# A helical minibinder on the surface of an Acorus Bet v I family protein

The surface covered by this binder consisted of a long helix near the target's C-terminus, a neighbouring hydrophobic patch and an acidic loop. The target was a Bet v I/Major latex protein domain-containing protein from Acorus, and the binder was a three-helix miniprotein of 66 residues. All structures and binding outcomes described here were predicted by computation, and none was measured.

Target sequence: MVAGVHTEEFTSTVSVEKLWKAGVDDAHNLLPTLLPHVITGVEVIEGSGGPGTLKKFTFTDVVEYKSLTDRVDIYDPANHLFKHSVVEGGLLGTKLKSLVFEIKVEAAGEGGCLVKVKAEYDSIDDSFPTAEEAAKITGNVVGMIKAVEGYLLAN

Starting binder sequence: MEELRKLVEELRERARKSGSRNAKVIFLGAAYFTLKLLSKDDDSEEVRRMLEEVAEAIRRLEEAGQ

Predicted starting complex, target first:
């Protein structure tokens, strides 16, 4: 049982396939370029994109933590479903016992998509985060996906 | 171009509404990058002003976080 779940969704005029390819498959290459004020690098420590792949994100001084390591749990390009867990760094160990994100991309409208972001977490101190605090957790991922959307809309 | 302008407006609004410093920085960073892309084809004073405003907002968050 997880201590909390927060979901958010938004639509885009970008197609499912484009958003999936840039936002999931190629995100580690794009994000340092798209968000240089935030992300200094993304290093693939192990794996090649499938389950068990480890990616280390490093951040500028603007971010309250210096790094986090992310593990791919589910990679399902046929259904455009991506699930990944923070396994080191970030809020893990300081505020959260566990943090798992899920991204689902679905066709919507005329050639666009609907993006669904879910965060599942368990807090260290048994306090229940407020809705505002829960929204902070998904906001980081939503912001990264929106940066990719901007890149795709321009190209 | 209109799509990029709408995205910038959305990102700035999300940053304003967020209670999280990290989320604010990510939304503003995305807005800044999107504005840089928009500026390649739009040399207006409005776009330049938005770039400066977003860059300043990011700097203020950097200073607050030390």
């Amino acid at each position: 049982m997880v201590a909390g779940v927060h979901t958010e969704e938004f639509t885009s005029t970008v197609s499912v396939e484009k958003l999936w390819k840039a936002g999931v498959d190629d995100a580690h290459n794009l994000l340092p370029t798209l968000l240089p004020h935030v992300i200094t690098g993304v290093e693939v420590i192990e794996g090649s994109g499938g389950p068990g792949t480890l990616k280390k994100f490093t951040f500028t001084d603007v971010v309250e933590y210096k790094s986090l390591t992310d593990r791919v749990d589910i990679y399902d390009p046929a259904n455009h479903l991506f699930k990944h867990s923070v396994v080191e760094g970030g809020l893990l160990g300081t505020k959260l016992k566990s943090l798992v994100f899920e991204i689902k991309v679905e066709a919507a409208g005329e050639g666009g998509c609907l993006v669904k972001v879910k965060a599942e977490y368990d807090s260290i101190d048994d306090s229940f985060p407020t809705a505002e605090e829960a929204a902070k957790i998904t906001g980081n991922v939503v912001g990264m996906i929106k940066a990719v959307e901007g890149y795709l809309l321009a190209n | 171009m209109e799509e990029l302008r709408k995205l910038v407006e959305e990102l700035r609004e999300r940053a304003r509404k967020s209670g999280s410093r990290n989320a604010k920085v990510i939304f503003l960073g995305a807005a800044y990058f999107t504005l840089k892309l928009l500026s390649k084809d739009d040399d207006s004073e409005e776009v330049r002003r938005m770039l400066e405003e977003v860059a300043e907002a990011i700097r203020r968050l950097e200073e607050a976080g030390q």

Binder helix 1 lay along the target's long helix from K146 to A154. Helix 2 ran between that helix and target L34, H37 and V38, with its N-terminal end against the target's D61–Y65 loop. Helix 3 touched target H37 and V62. Each mutant was made from, and compared with, the best design so far, called the baseline. Substitutions always refer to the binder.

## The polar rim and the flanks of helix 2

R21Y replaced an arginine at the start of helix 2 that rested on target V62 and hydrogen-bonded to its backbone. The mutant ranked lower. It could not be placed reliably on the target, so the cause was uncertain, though a rigid aromatic ring may have fitted this loop less readily than a flexible polar chain.

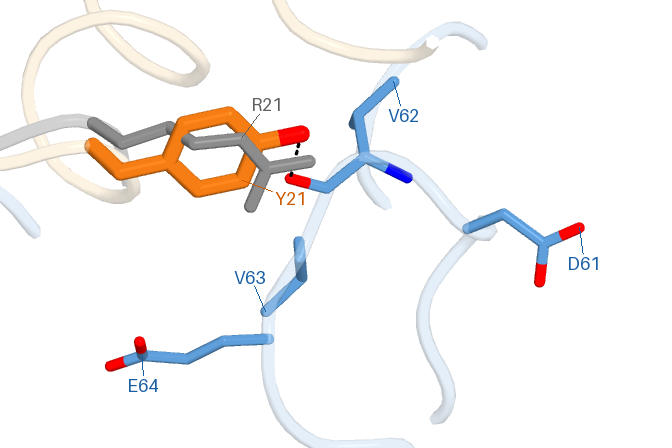
R21Y beside target D61, V62, V63 and E64, with the old side chain in gray, the new one in orange and target residues in blue. Throughout, dashed lines are the polar contacts of just the one model drawn; some don't hold up in repeat predictions, and the text doesn't count them.

In helix 1, E10R reversed the charge of a glutamate that formed a salt bridge with target K146. This was predicted to destabilize the complex severely, and no dependable binding mode emerged. An attraction had probably become a repulsion between positive side chains.

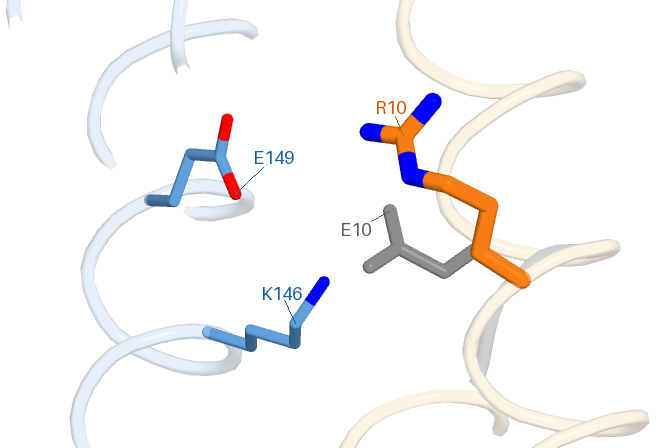
E10R with target K146 and E149.

F33L exchanged a helix 2 phenylalanine, which lay against target L34 and Y151, for a smaller aliphatic residue. The mutant was predicted to bind better and became the baseline. Leucine kept the contact with target L34 and met A147 in place of Y151, suggesting that it settled more comfortably against the long helix than the ring had.

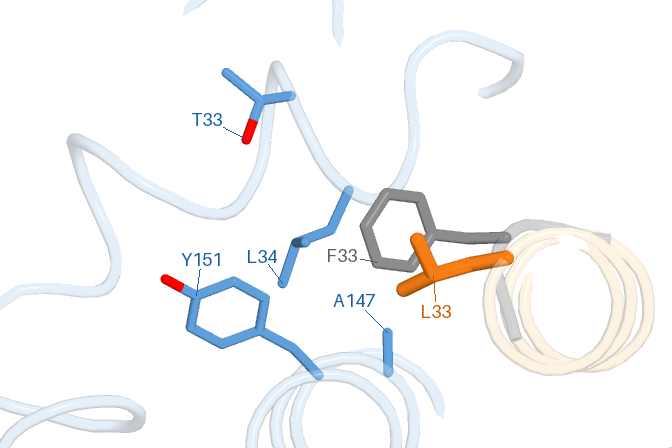
F33L among target T33, L34, A147 and Y151.

N22H put an imidazole near the start of helix 2, where the baseline asparagine touched target V63. The substitution was expected to hurt. Histidine still reached V63, but binder A23 lost its backbone hydrogen bond to target N140, and binder I26 and F27 parted from target M144 and V142, respectively. The larger side chain may have nudged the helix out of position.

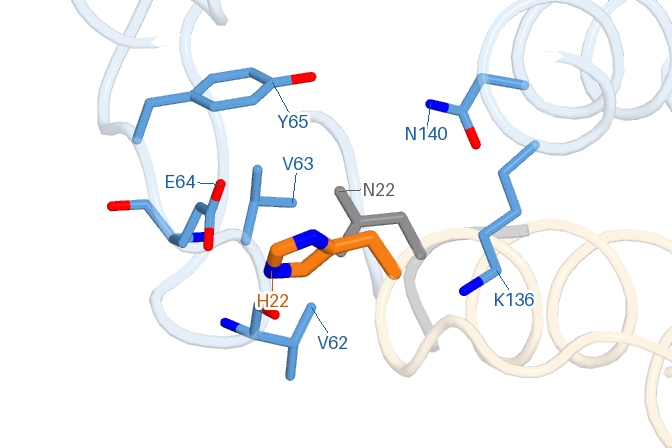
N22H with target V62 to Y65, K136 and N140.

S20G removed the side chain of a serine that leaned on target K136 from the loop before helix 2. It ranked higher and was carried forward. Glycine only grazed K136, and binder R14 came close to the like-charged target K146, so the contacts did not explain the gain. The wider range of backbone angles open to glycine may have eased the turn into the helix.

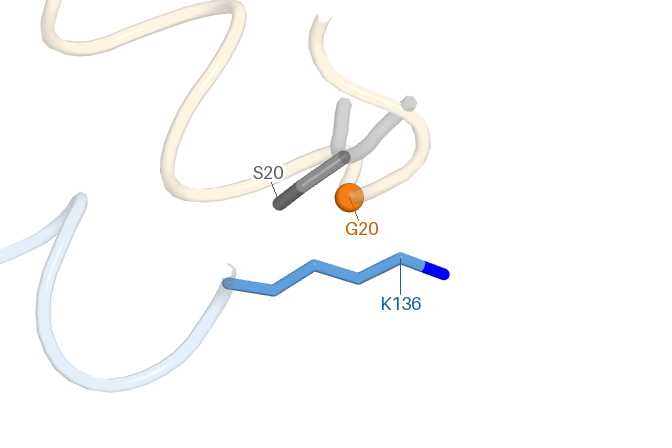
S20G next to target K136.

## The central groove and the acidic loop

I26R/L37I altered two positions in helix 2: I26, nestled among target V38, N140, G143 and M144, and L37, which touched target A154. The pair was predicted to be strongly deleterious, and the binder had no well-defined placement. Burying a charge in a largely nonpolar groove was a plausible cause, but the effects of the two substitutions could not be separated.

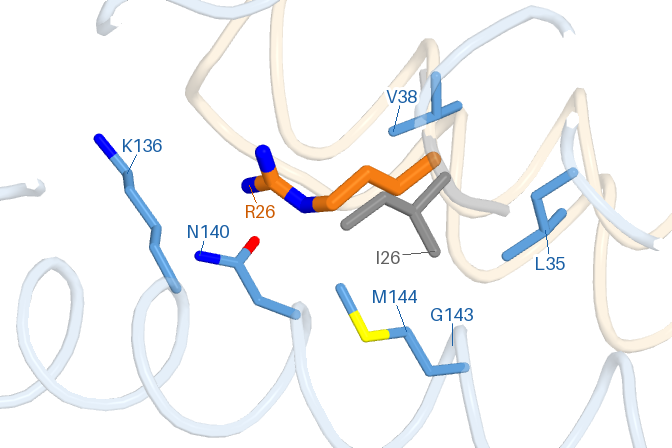
I26R, laid onto the earlier design's pose, with target L35, V38, K136, N140, G143 and M144.

E62I replaced a helix 3 glutamate that lay against target V62. The mutant ranked far lower. Isoleucine preserved that contact, yet binder N22 lost both its packing and its backbone-directed hydrogen bond with target E64, and binder A23 left target G139. A β-branched side chain here may have shifted how the target loop met helix 2.

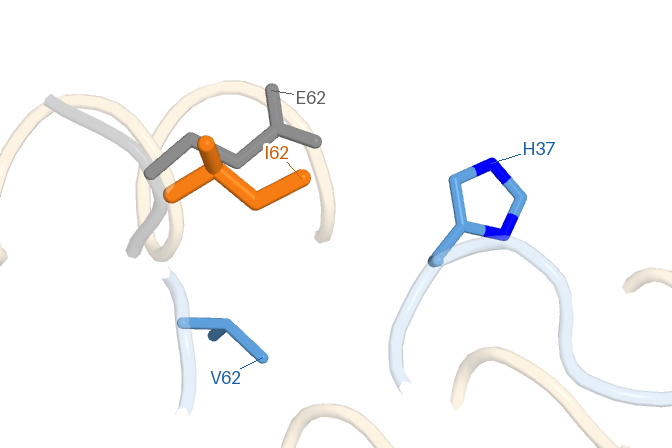
Binder substitution E62I near target H37 and V62.

I26E, made alone, introduced a carboxylate where isoleucine had contacted target V38, N140, G143 and M144. Predicted binding was much worse, with no trustworthy arrangement of the complex. This time the loss could be assigned to position 26, probably because the groove offered too little to repay the cost of stripping water from a charge.

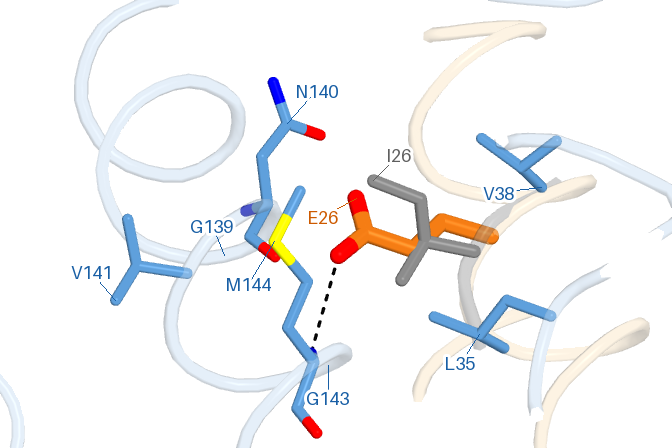
I26E among target L35, V38, N140, G143 and M144.

V25I added one carbon to a helix 2 valine lodged against target V38 and V62. It was expected to hurt badly. Isoleucine touched the same partners, but binder N22 lost its hold on target E64, as it had with E62I. The space seemed to suit valine closely, with extra bulk perhaps pushing the loop away.

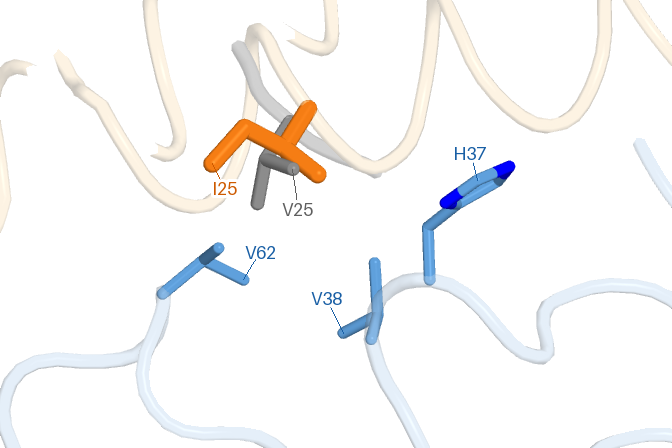
V25I with target H37, V38 and V62.

R21Q substituted a neutral amide for the arginine that hydrogen-bonded to the backbone of target V62. The change was predicted to be neutral, and the baseline stood. Glutamine made the same bond, while binder E62 gained one to target H37. Binder R14 moved away from target K146, and binder A23 from target G139. A positive charge at position 21 appeared dispensable.

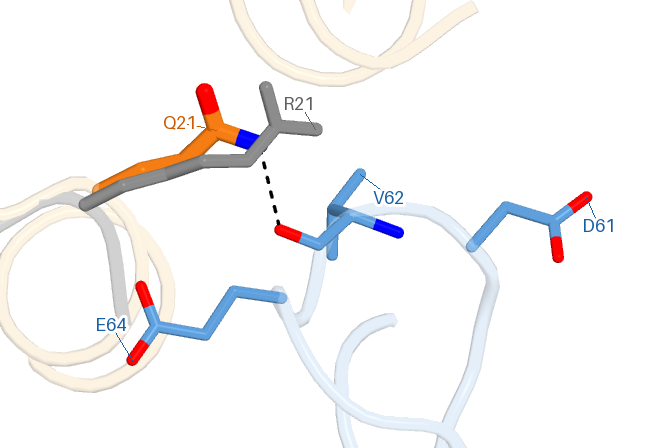
R21Q beside target D61, V62 and E64.

I26M placed a longer, unbranched hydrophobic chain in the isoleucine's site among target V38, N140, G143 and M144. This mutant ranked lower. Methionine retained all of those contacts except G143. Glycine leaves a shallow hollow on a helix surface, and the compact isoleucine may have filled it better, with less flexibility to surrender.

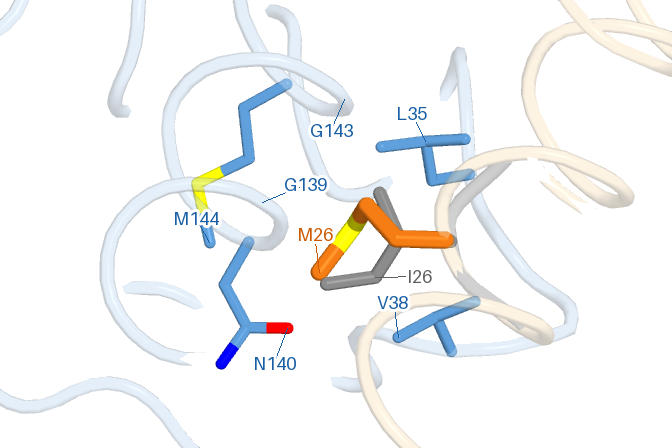
I26M among target L35, V38, G139, N140, G143 and M144.

A30F/L37V enlarged the helix 2 alanine facing target A147 and shortened the leucine on target A154. Together they were predicted to destabilize the complex greatly, and no reliable pose was found. Facing alanines let helices approach closely, so a phenyl ring could have wedged them apart, although the valine might also have contributed.

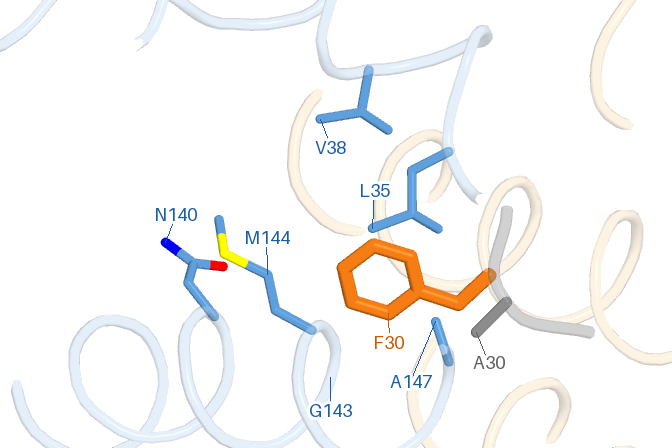
A30F with target L35, V38, N140, G143, M144 and A147.

## The periphery and the ends of helix 2

R60E reversed a charge on helix 3, at a position with no persistent target contact. The ranking was essentially unchanged, and the substitution was not kept. Glutamate found no lasting partner either, as would be expected of a site outside the interface.

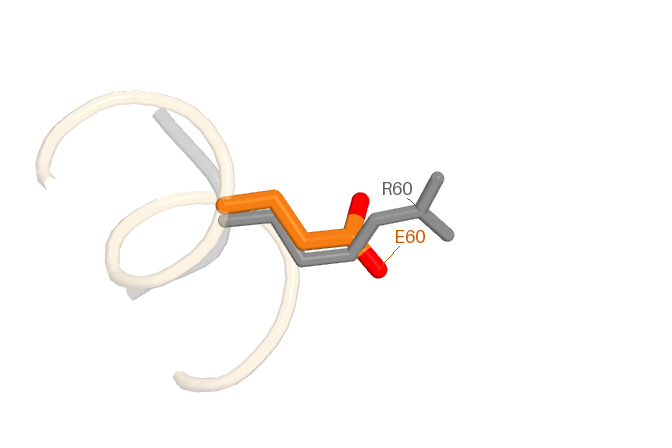
R60E, with no target residue close enough to be drawn.

D41K/G65A changed an aspartate at the end of helix 2 and a glycine at the end of helix 3, neither in steady contact with the target. The double mutant was predicted to bind far better and became the baseline. K41 hydrogen-bonded to the backbone of target A154, and A65 brushed target D61 and V62. Binder Y32 gained contact with target H37, while binder A23 lost target G139. Lysine may have suited the exposed carbonyls at the end of the target helix, and alanine may have steadied helix 3, but neither was tested alone.

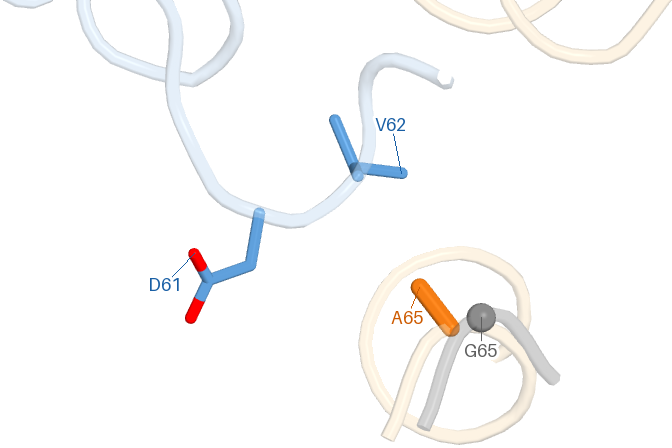
G65A near target D61 and V62.

A23H enlarged an alanine early in helix 2 whose backbone hydrogen-bonded to target N140. Predicted to be beneficial, it joined the baseline. Histidine lay against target K136 and G139, and the hydrogen bond was no longer seen. Binder L7 lost contact with target E149, and binder R14 drew away from target K146. Broader coverage of the target helix, perhaps with less charge repulsion, seemed to outweigh the losses.

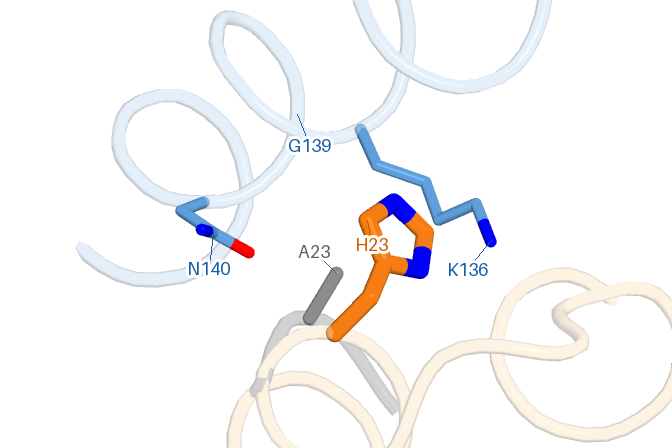
A23H with target K136, G139 and N140.

## Along the contact face of helix 2

T34N replaced a helix 2 threonine that only skimmed target G150. The mutant was predicted to bind worse. Asparagine pressed more fully on G150, and binder L4 and L7 gained contacts with target G150 and K146, respectively. However, binder F27 left target V142, and binder K41 lost its hydrogen bond to target A154. Closer local contact may have come at the price of tilting helix 2.

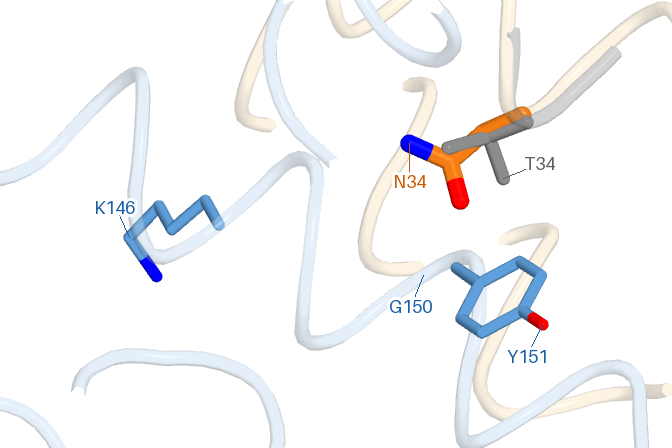
T34N beside target K146, G150 and Y151.

I26L moved the branch point of the side chain held by target V38, N140, G143 and M144. It ranked lower. Leucine reached target L35 but gave up M144, and binder V25 and A65 gained contact with target H37 and V62, respectively. Meanwhile binder E10 and R21 no longer packed against target K146 and V62, and binder N22 lost its hydrogen bond to target E64. Taken with the methionine result, this suggested that the groove discriminated by shape as well as hydrophobicity.

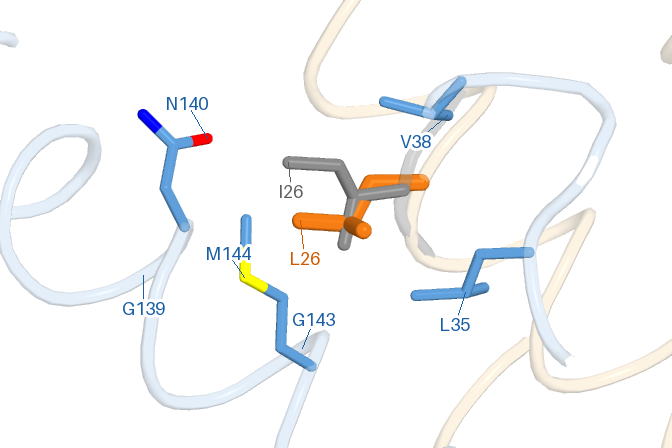
I26L among target L35, V38, G139, N140, G143 and M144.

H23P/G29A replaced the histidine lying on target K136 and G139, along with a helix 2 glycine in faint contact with target L34 and L35. The combination was predicted to be highly deleterious, leaving the binding mode unresolved. Proline would remove the imidazole contact and constrain the backbone, while alanine might crowd a close approach to the target. Either or both could have been responsible.

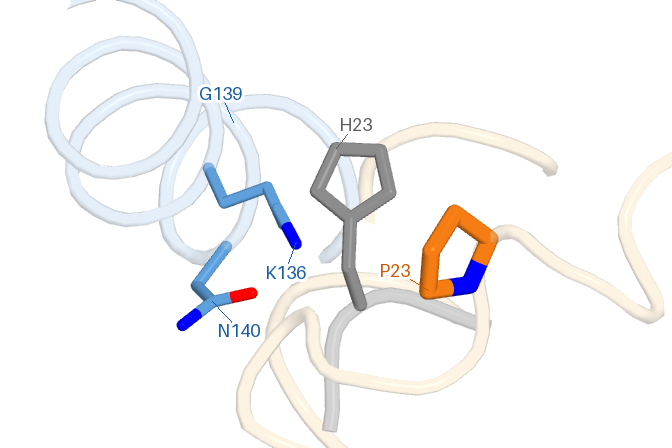
H23P, laid onto the earlier design's pose, with target K136, G139 and N140.

R21K kept the charge of an arginine that now lay against target V62 and E64 and hydrogen-bonded to the V62 backbone. It was expected neither to help nor to hurt, and arginine was retained. Lysine made only glancing contact with those residues, while binder A65 settled against target D61. Even the hydrogen bond from position 21 therefore appeared inessential in this baseline.

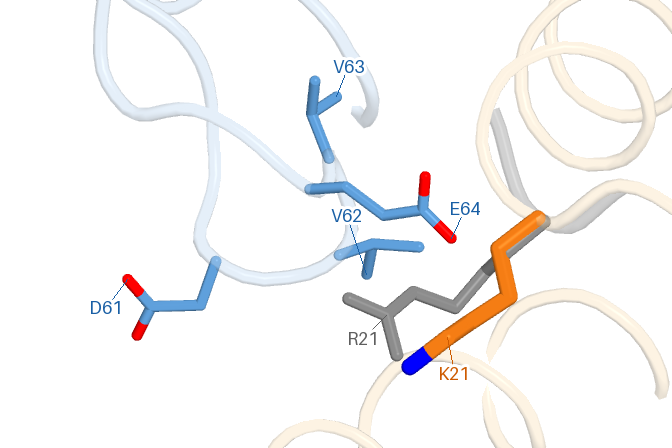
R21K beside target D61, V62, V63 and E64.

## The interface as a whole

The best design carried S20G/A23H/F33L/D41K/G65A. It ranked far higher than the starting binder, and its interface was predicted with confidence.

Final binder sequence: MEELRKLVEELRERARKSGGRNHKVIFLGAAYLTLKLLSKKDDSEEVRRMLEEVAEAIRRLEEAAQ

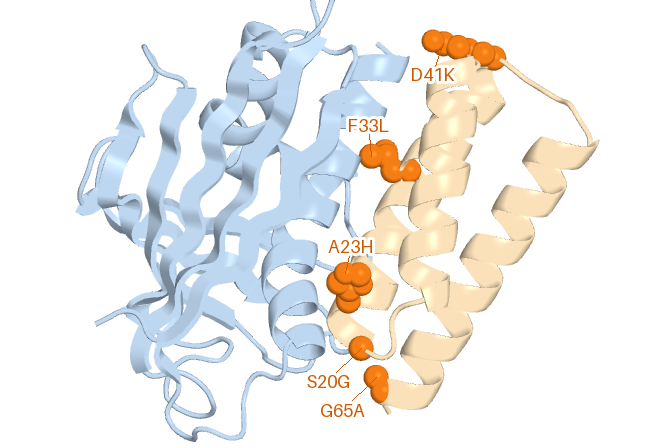
The whole final complex, with the target in pale blue, the binder in pale orange and the side chains that differ from the start as orange spheres.

The predictions favored a closely fitted nonpolar face on binder helix 2. At its centre, isoleucine at position 26 outranked leucine, methionine and especially glutamate in the groove formed by target V38, N140, G143 and M144. Valine was preferred to isoleucine at 25, and leucine to phenylalanine at 33. Binder F27, A30 and L37 completed this face, although F27 was never varied and the other two were changed only in double mutants.

Around that core, the predictions favored binder E10 opposite target K146, glycine at 20, histidine at 23 against the long helix, and N22 and E62 beside the acidic loop. Binder K41 and A65 were favored as a pair. Position 21 accepted arginine, glutamine or lysine, and position 60 tolerated either charge.

The features to avoid, according to the models, were a charge in the central groove, a positive residue at 10, an aromatic ring at 21 or 22, extra bulk at 25, asparagine at 34 and isoleucine at 62. Several of these kept their local contacts while others were lost farther away, so the favored side chains appeared to be those that fitted their own site and left helix 2 seated along its length.